Engineer: The target is the bacterial phosphocarrier protein HPr, and the binder is a nanobody. Both chains are numbered sequentially.
Target sequence: MTRKPHAQQPANGHAVVKDLTIVNRFGIHARPAALFVRTASQFACDIEVEKNGSTVSAKSIMGLLTLEGSQGSVIRIRARGADAKEAVAALQELIEKKFYED
Starting nanobody: QVQLVESGGGLVQAGGSLRLSCAASGSTISGPFDGWYRQAPGKQRELVAAIIEDEFTFYADSVKGRFTLSRDNAKNTVYLQMNSLKPEDTAVYYCNVDDRPDYWGQGTQVTVSS

Predicted complex (target, then binder):
Amino acid sequence: MTRKPHAQQPANGHAVVKDLTIVNRFGIHARPAALFVRTASQFACDIEVEKNGSTVSAKSIMGLLTLEGSQGSVIRIRARGADAKEAVAALQELIEKKFYED
Amino acid sequence: QVQLVESGGGLVQAGGSLRLSCAASGSTISGPFDGWYRQAPGKQRELVAAIIEDEFTFYADSVKGRFTLSRDNAKNTVYLQMNSLKPEDTAVYYCNVDDRPDYWGQGTQVTVSS
Repeated sequence: MTRKPHAQQPANGHAVVKDLTIVNRFGIHARPAALFVRTASQFACDIEVEKNGSTVSAKSIMGLLTLEGSQGSVIRIRARGADAKEAVAALQELIEKKFYED
Repeated sequence: QVQLVESGGGLVQAGGSLRLSCAASGSTISGPFDGWYRQAPGKQRELVAAIIEDEFTFYADSVKGRFTLSRDNAKNTVYLQMNSLKPEDTAVYYCNVDDRPDYWGQGTQVTVSS
């Protein structure tokens, strides 16, 4: 197998991945989706959210709404970039606080 | 409990304009969500425009540059200015101020003829 070395690849290609359970009563409707996007948009990294084989940008309200992230659903957050760890931590906290809906 | 009255819909030719109003009572419109959804026949309700947390304004891609969301806190009213209307904008338009997925008013019909 011939692979070219890529000196920048470890920092740029490194993904932070976290599976999180949606815990707020109404799940990801428009307000939680907007808060998710606002939080994700504070970070420069690429952030994707996956559920049941569908992947959308964490920076797209319409994308997040299409996932139909109901209470009890597991979503996978995948972030790539220098601030990816911080981004995932911030999004995890938002979900754990139930999007401030209780 | 919040009560919402949508108005301002009607029949308009393509390229025309309408201004929808949502008068709220029982709550302020400067809460965590003030927005408009629409539902075309045979389709699911979709988010059109919203002000979230008094700072984050969203517009659906299909309406960006044509629709403008605004509000008048003194009148406790949210407005949707719809310009350059297209037949695909035909729908019942609903406002929502608490973003409760199970909480909808009667809506106001917008029909855009070609």
Every structure and outcome we discuss is computed, so "better" and "worse" rest on predictions and not on measured affinities. For the first trial, does the substitution D to E at position 99 weaken the interaction between binder and target?

Analyst: Yes, the predicted interaction weakens, and the starting design remains the incumbent. D99 sits in CDR3. E keeps the negative charge and adds length. The model settles on no firm placement for the binder with either residue, so contacts cannot explain the drop.

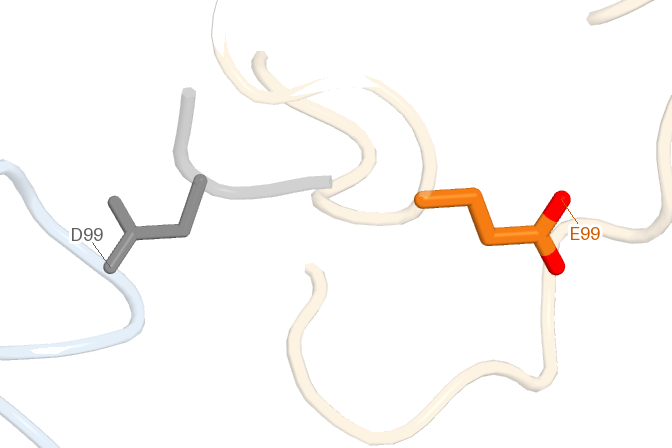
D to E at position 99, old side chain gray and new one orange, with the old binder laid onto the new pose and no target residue (blue) close enough to be drawn. The close-ups each come from a single predicted structure, whose polar contacts are dashed; a bond that most other predictions lack is treated as absent in the text.

Engineer: The second trial combines F to L at position 56, D to I at position 99 and D to A at position 102. After these, does binding to the target go down?

Analyst: Yes, it is predicted to go down, and the incumbent stays. F56 is in CDR2, the other two in CDR3. Together the substitutions remove an aromatic ring and two negative charges. The binder's placement is uncertain before and after, so neither the contacts nor the trial itself can say which change matters.

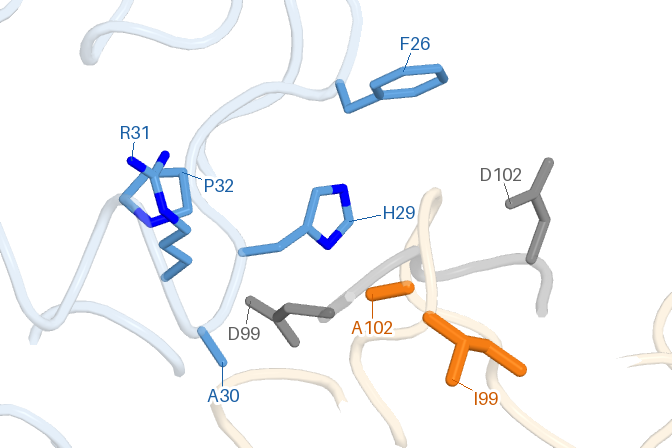
D to I at position 99 and D to A at position 102, with target residues F26, H29, A30, R31 and P32.

Engineer: What happens to binding of the target when the binder carries I to L at position 52?

Analyst: Binding probably improves, and L52 joins the incumbent. This CDR2 residue had no dependable contacts as I. As L, it lies against A34, L35 and R38 of the target, in a pose the model now trusts more. Both side chains are greasy and equal in size, so the difference presumably lies in where they branch.

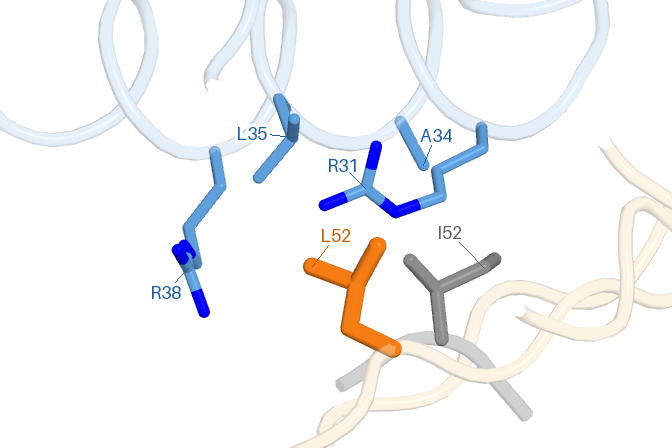
I to L at position 52, with target residues R31, A34, L35 and R38.

Engineer: Would ordering F to W at position 58 give me a better binder than the incumbent?

Analyst: No, a worse one is predicted, so F58 stays. In CDR2, F58 rests on the target's A34, V37, R38 and I61. With W the model loses its confident placement, and those contacts can no longer be relied on. W is also aromatic but larger, so it may be too bulky for this spot.

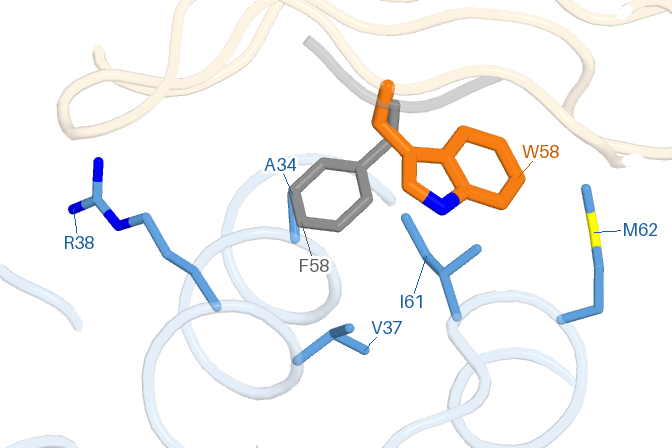
F to W at position 58, with the variant laid onto the earlier design's pose and target residues A34, V37, R38, I61 and M62.

Engineer: Describe the change in predicted affinity resulting from L to Y at position 52.

Analyst: Predicted affinity falls sharply, and the incumbent keeps L52. That L touches the target's A34, L35 and R38; with Y, the placement becomes unreliable. Y brings a bulky ring and a polar hydroxyl, which probably suit this largely greasy contact poorly.

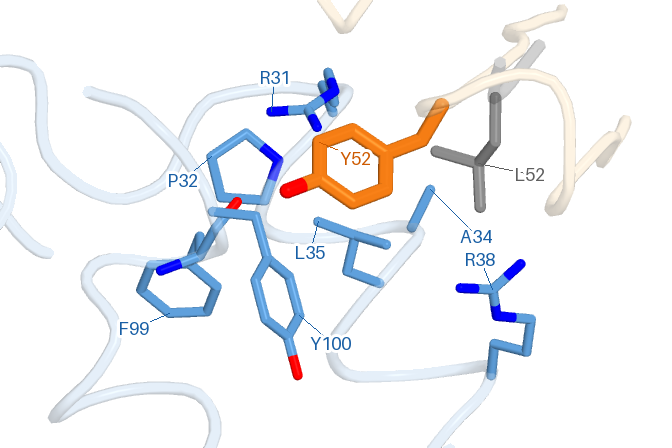
L to Y at position 52, with the variant laid onto the earlier design's pose and target residues R31, P32, A34, L35, R38, F99 and Y100.

Engineer: Next, three together: D to Y at position 34, F to L at position 56 and F to H at position 58. Do they reduce binding to the target?

Analyst: Yes, by a wide margin in the prediction, and none is kept. In CDR1, D34 hydrogen-bonds to the target's H29 and, through its side chain, to the backbone of A30 and R31. F56 lies on R38, and F58 covers A34, V37, R38 and I61. The variant has no dependable pose. Putting a more polar H at position 58 may contribute, but the three effects cannot be separated.

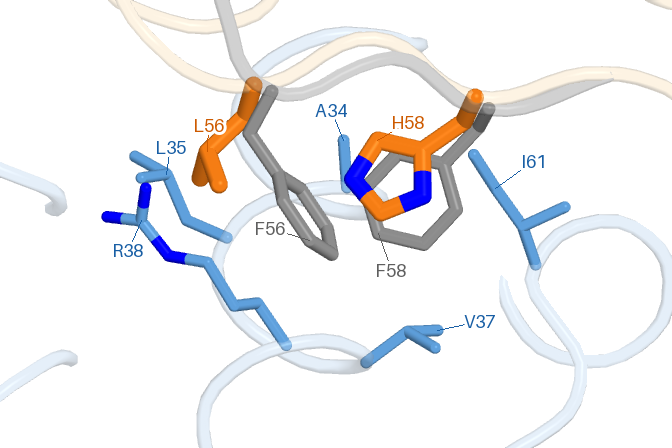
F to H at position 58 and F to L at position 56, with the variant laid onto the earlier design's pose and target residues A34, L35, V37, R38 and I61.

Engineer: Does combining E to D at position 53, D to I at position 99 and P to N at position 101 weaken the interaction?

Analyst: Yes, the predicted interaction weakens greatly, and the incumbent is unchanged. E53, in CDR2, forms a salt bridge with the target's R31. In CDR3, P101 rests on F26 and H29, while D99 only grazes F26. None of this survives in a trustworthy pose. Shortening one acid and losing another may both hurt near a basic residue, but the trial cannot divide the blame.

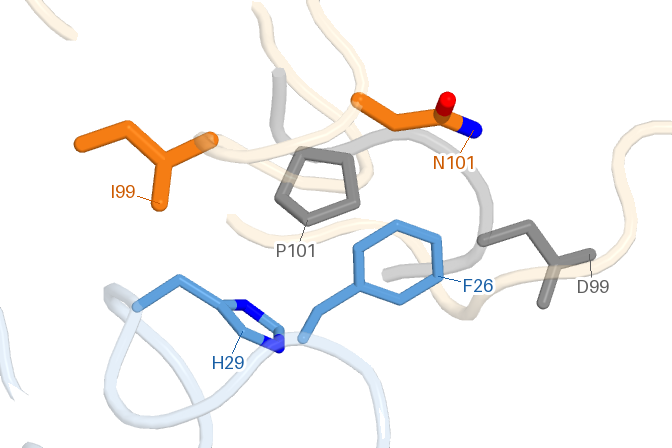
P to N at position 101 and D to I at position 99, with the variant laid onto the earlier design's pose and target residues F26 and H29.

Engineer: After L to I at position 52, D to N at position 54 and P to G at position 101, is binding to the target going down?

Analyst: Yes, a large drop is predicted, and all three are rejected. L52 contacts the target's A34, L35 and R38, D54 pairs with R38 in a salt bridge, and P101 covers F26 and H29. The new pose is not dependable. N cannot supply D's charge for that bridge, which may be part of the loss, though three changes arrived at once.

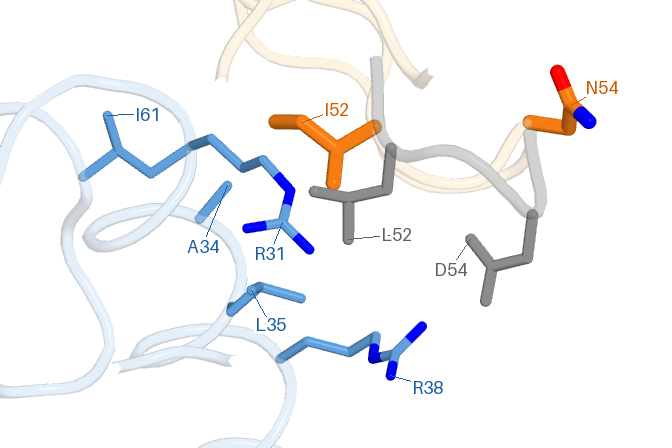
L to I at position 52 and D to N at position 54, with target residues R31, A34, L35, R38 and I61.

Engineer: What happens to binding when the binder carries D to L at position 34?

Analyst: Binding probably improves, so L34 joins L52 in the incumbent. This is surprising, because D34's hydrogen bonds to H29 and to the backbone of A30 and R31 disappear, and L34 itself has no lasting contact with the target. Elsewhere, the binder's F33 gains packing on A30, R31 and A34, while E53 loses its salt bridge with R31. The new F33 contacts may compensate, but the contact changes point both ways.

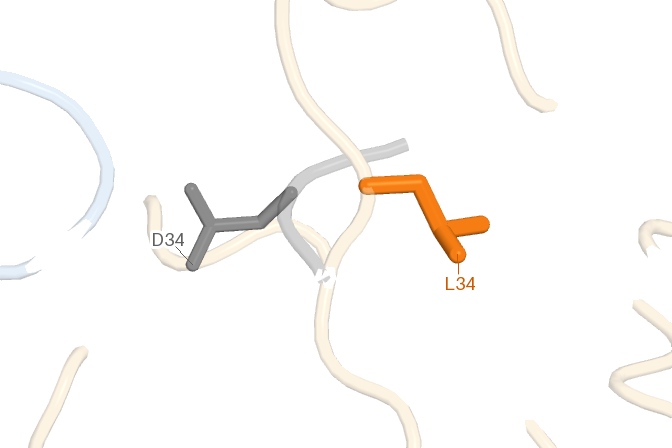
D to L at position 34, with the old binder laid onto the new pose and no target residue close enough to be drawn.

Engineer: Would ordering D to S at position 98 give me a better binder than the incumbent?

Analyst: No, a worse binder is predicted, and D98 stays. This CDR3 acid hydrogen-bonds to the target's H29 and to the backbone of A30 and R31, and it lies against H29 and R31. S98 keeps no lasting contact, and neighboring P101 lets go of F26 and H29. S is shorter and uncharged, so it probably cannot stand in for D here.

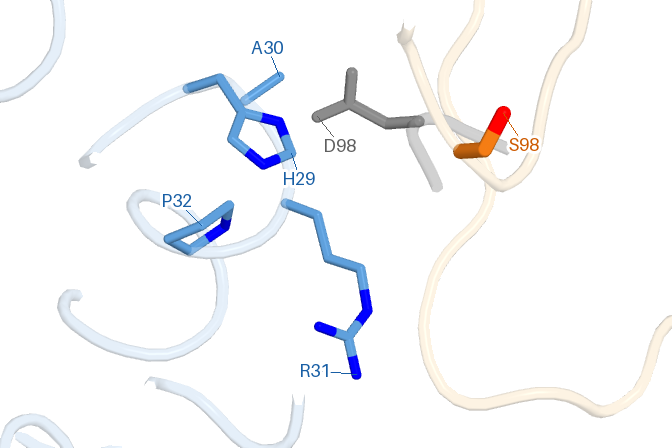
D to S at position 98, with target residues H29, A30, R31 and P32.

Engineer: Describe the change in predicted affinity resulting from L to V at position 52.

Analyst: Predicted affinity falls steeply, and L52 remains. In this incumbent, L52 touches the target's A34 and R38. With V the pose is no longer reliable. V is greasy too, but shorter, so it may not fill the same space.

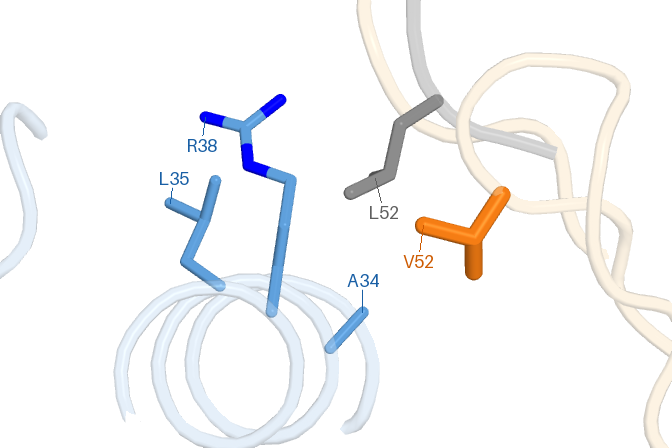
L to V at position 52, with target residues A34, L35 and R38.

Engineer: Does L to P at position 52 reduce binding to the target?

Analyst: Yes, the model expects a large reduction, and the incumbent stands. The L52 contacts with A34 and R38 are again lost along with the confident pose. P is compact and rigid, so it probably cannot replace L's flexible, greasy reach.

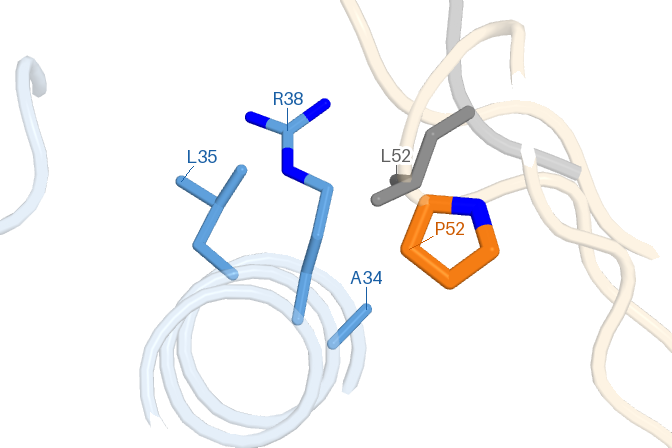
L to P at position 52, with the variant laid onto the earlier design's pose and target residues A34, L35 and R38.

Engineer: Does F to Y at position 58 weaken the interaction between binder and target?

Analyst: Yes, the predicted interaction is far weaker, and F58 stays. It currently rests on the target's A34, V37 and I61, all greasy. Y differs from F only by a hydroxyl, yet the model loses its firm placement. A polar group is probably unwelcome against that surface.

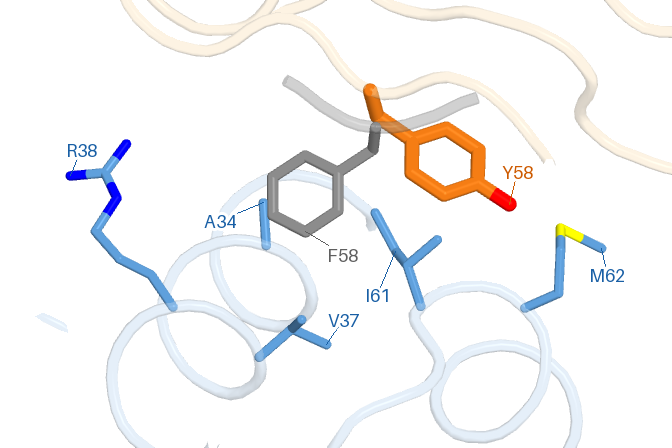
F to Y at position 58, with target residues A34, V37, R38, I61 and M62.

Engineer: Now L to I at position 52 by itself. After it, does binding to the target go down?

Analyst: Yes, far down in the prediction, and L52 is retained. Its contacts with the target's A34 and R38 give way to an uncertain pose. I matches L in size and greasiness, so side-chain shape probably matters here.

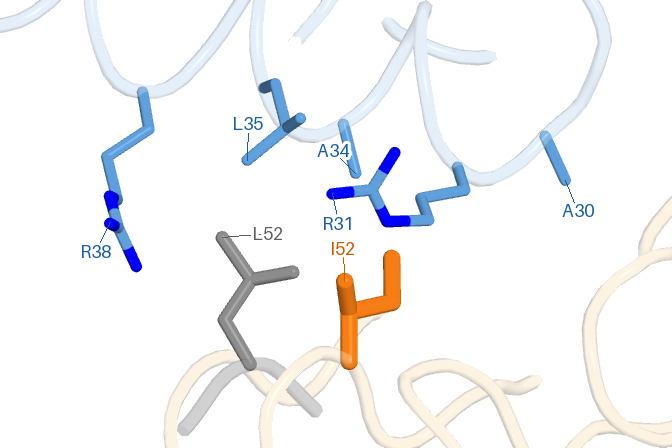
L to I at position 52, with target residues A30, R31, A34, L35 and R38.

Engineer: What happens to binding of the target when the binder carries F to V at position 58?

Analyst: Binding probably improves, and V58 enters the incumbent beside L52 and L34. V still touches the target's A34, V37 and I61. Around it, L52 gains L35, F56 gains V37 and A60 gains M62, while E53 loses a salt bridge with R38 and F33 lets go of A34. The smaller side chain may let its neighbors settle closer to the target.

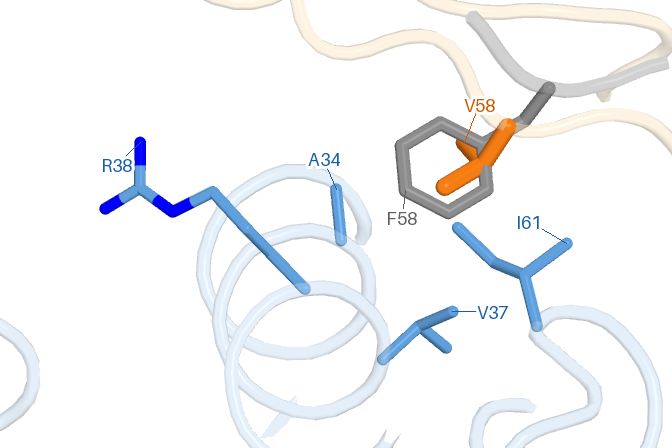
F to V at position 58, with target residues A34, V37, R38 and I61.

Engineer: Would ordering P to R at position 32, E to D at position 55 and D to E at position 99 together give me a better binder than the incumbent?

Analyst: Yes, a better binder is predicted, and all three are carried forward. R32 and D55 have no lasting contact with the target. D99 already bonded to H29 but sat near the target's E101, a like charge. E99 keeps the H29 bond and adds hydrogen bonds to the backbone of A30 and R31, while E53 regains its salt bridge with R31. The longer acid may help, but the trial does not isolate it, and the same substitution alone looked worse in the starting design.

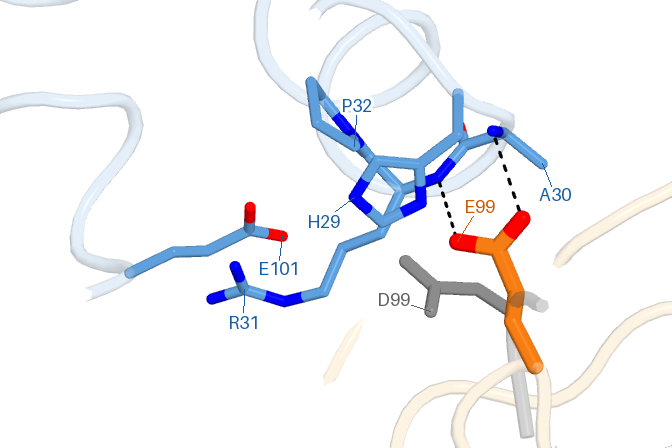
D to E at position 99, with target residues H29, A30, R31, P32 and E101.

Engineer: Describe the change in predicted affinity resulting from V to L at position 58.

Analyst: Predicted affinity falls, and V58 stays. L58 still meets the target's A34 and I61 but loses V37. Both residues are greasy, so the larger L probably fits this spot less well.

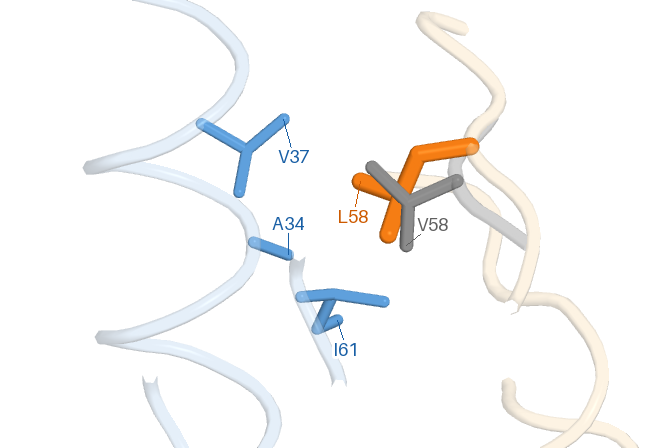
V to L at position 58, with target residues A34, V37 and I61.

Engineer: Does L to I at position 52 reduce binding to the target in this newer incumbent?

Analyst: Yes, a large reduction is predicted, and L52 holds its place. I52 touches the same target residues as L52: A34, L35 and R38. Nearby salt bridges rearrange, with E53 moving from R31 to R38 and D55 replacing D54 as a partner of R38. These contacts do not account for so large a drop.

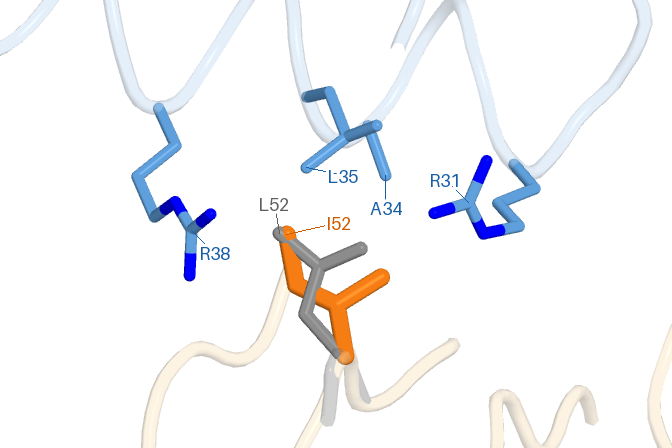
L to I at position 52, with target residues R31, A34, L35 and R38.

Engineer: Does E to Y at position 99 weaken the interaction?

Analyst: Yes, the predicted interaction weakens, and E99 stays. Its side-chain hydrogen bonds to H29 and to the backbone of A30 and R31 are lost. Y99 offers only a hydrogen bond from its own backbone to H29, plus packing on R31 and E101. Losing the acid probably costs more than the new packing returns.

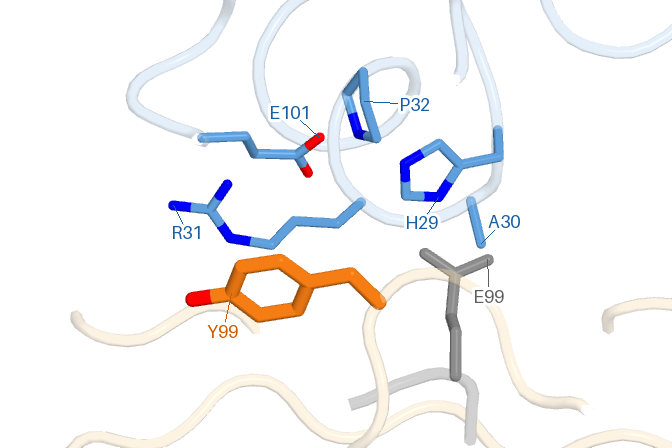
E to Y at position 99, with target residues H29, A30, R31, P32 and E101.

Engineer: Which design is best overall, and what sets it apart from the start?

Analyst: The last incumbent is best, predicted to be far better than the start, with a confident interface. It carries L52, L34, V58, R32, D55 and E99.
Final design: QVQLVESGGGLVQAGGSLRLSCAASGSTISGRFLGWYRQAPGKQRELVAAILEDDFTVYADSVKGRFTLSRDNAKNTVYLQMNSLKPEDTAVYYCNVDERPDYWGQGTQVTVSS

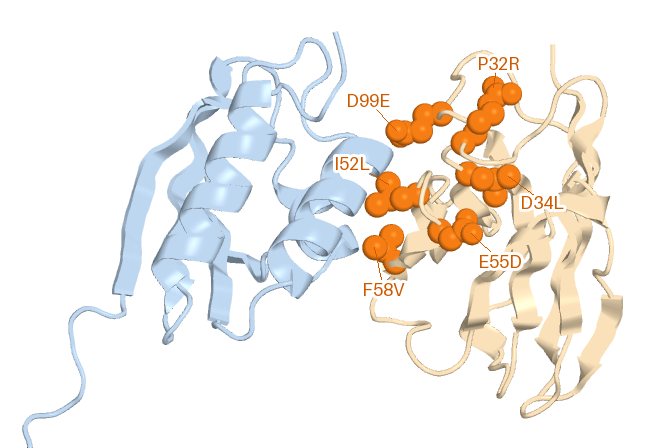
The whole final complex, target pale blue and binder pale orange, with the side chains that differ from the start as orange spheres.

Engineer: What does this target want from a binder?

Analyst: The predictions favor a greasy center flanked by acids. At position 52, facing A34, L35 and R38, they favor L specifically: Y, V, P and I all look far worse when tried alone. At position 58, against A34, V37 and I61, they favor compact, greasy V over F and L, and disfavor W and Y.

Around that center, F33 covers A30 and R31, F56 meets R38, L47 reaches I61 and L65, and A60 touches M62. F56 was replaced only in combinations, so its own value is unproven.

The target's R31 and R38 call for acids: E53 pairs with the first and D54 with the second, though each was altered only alongside other changes. At position 99, an acid that reaches H29 and the backbone of A30 and R31 looks better than Y, while E's edge over D remains unsettled. D98 also looked better than S in an earlier incumbent.

Position 34 is a caution: L is favored over D despite losing hydrogen bonds, so counting contacts is not enough. The main things to avoid are branched or bulky side chains at position 52, oversized or polar ones at position 58, and giving up the acid at position 99.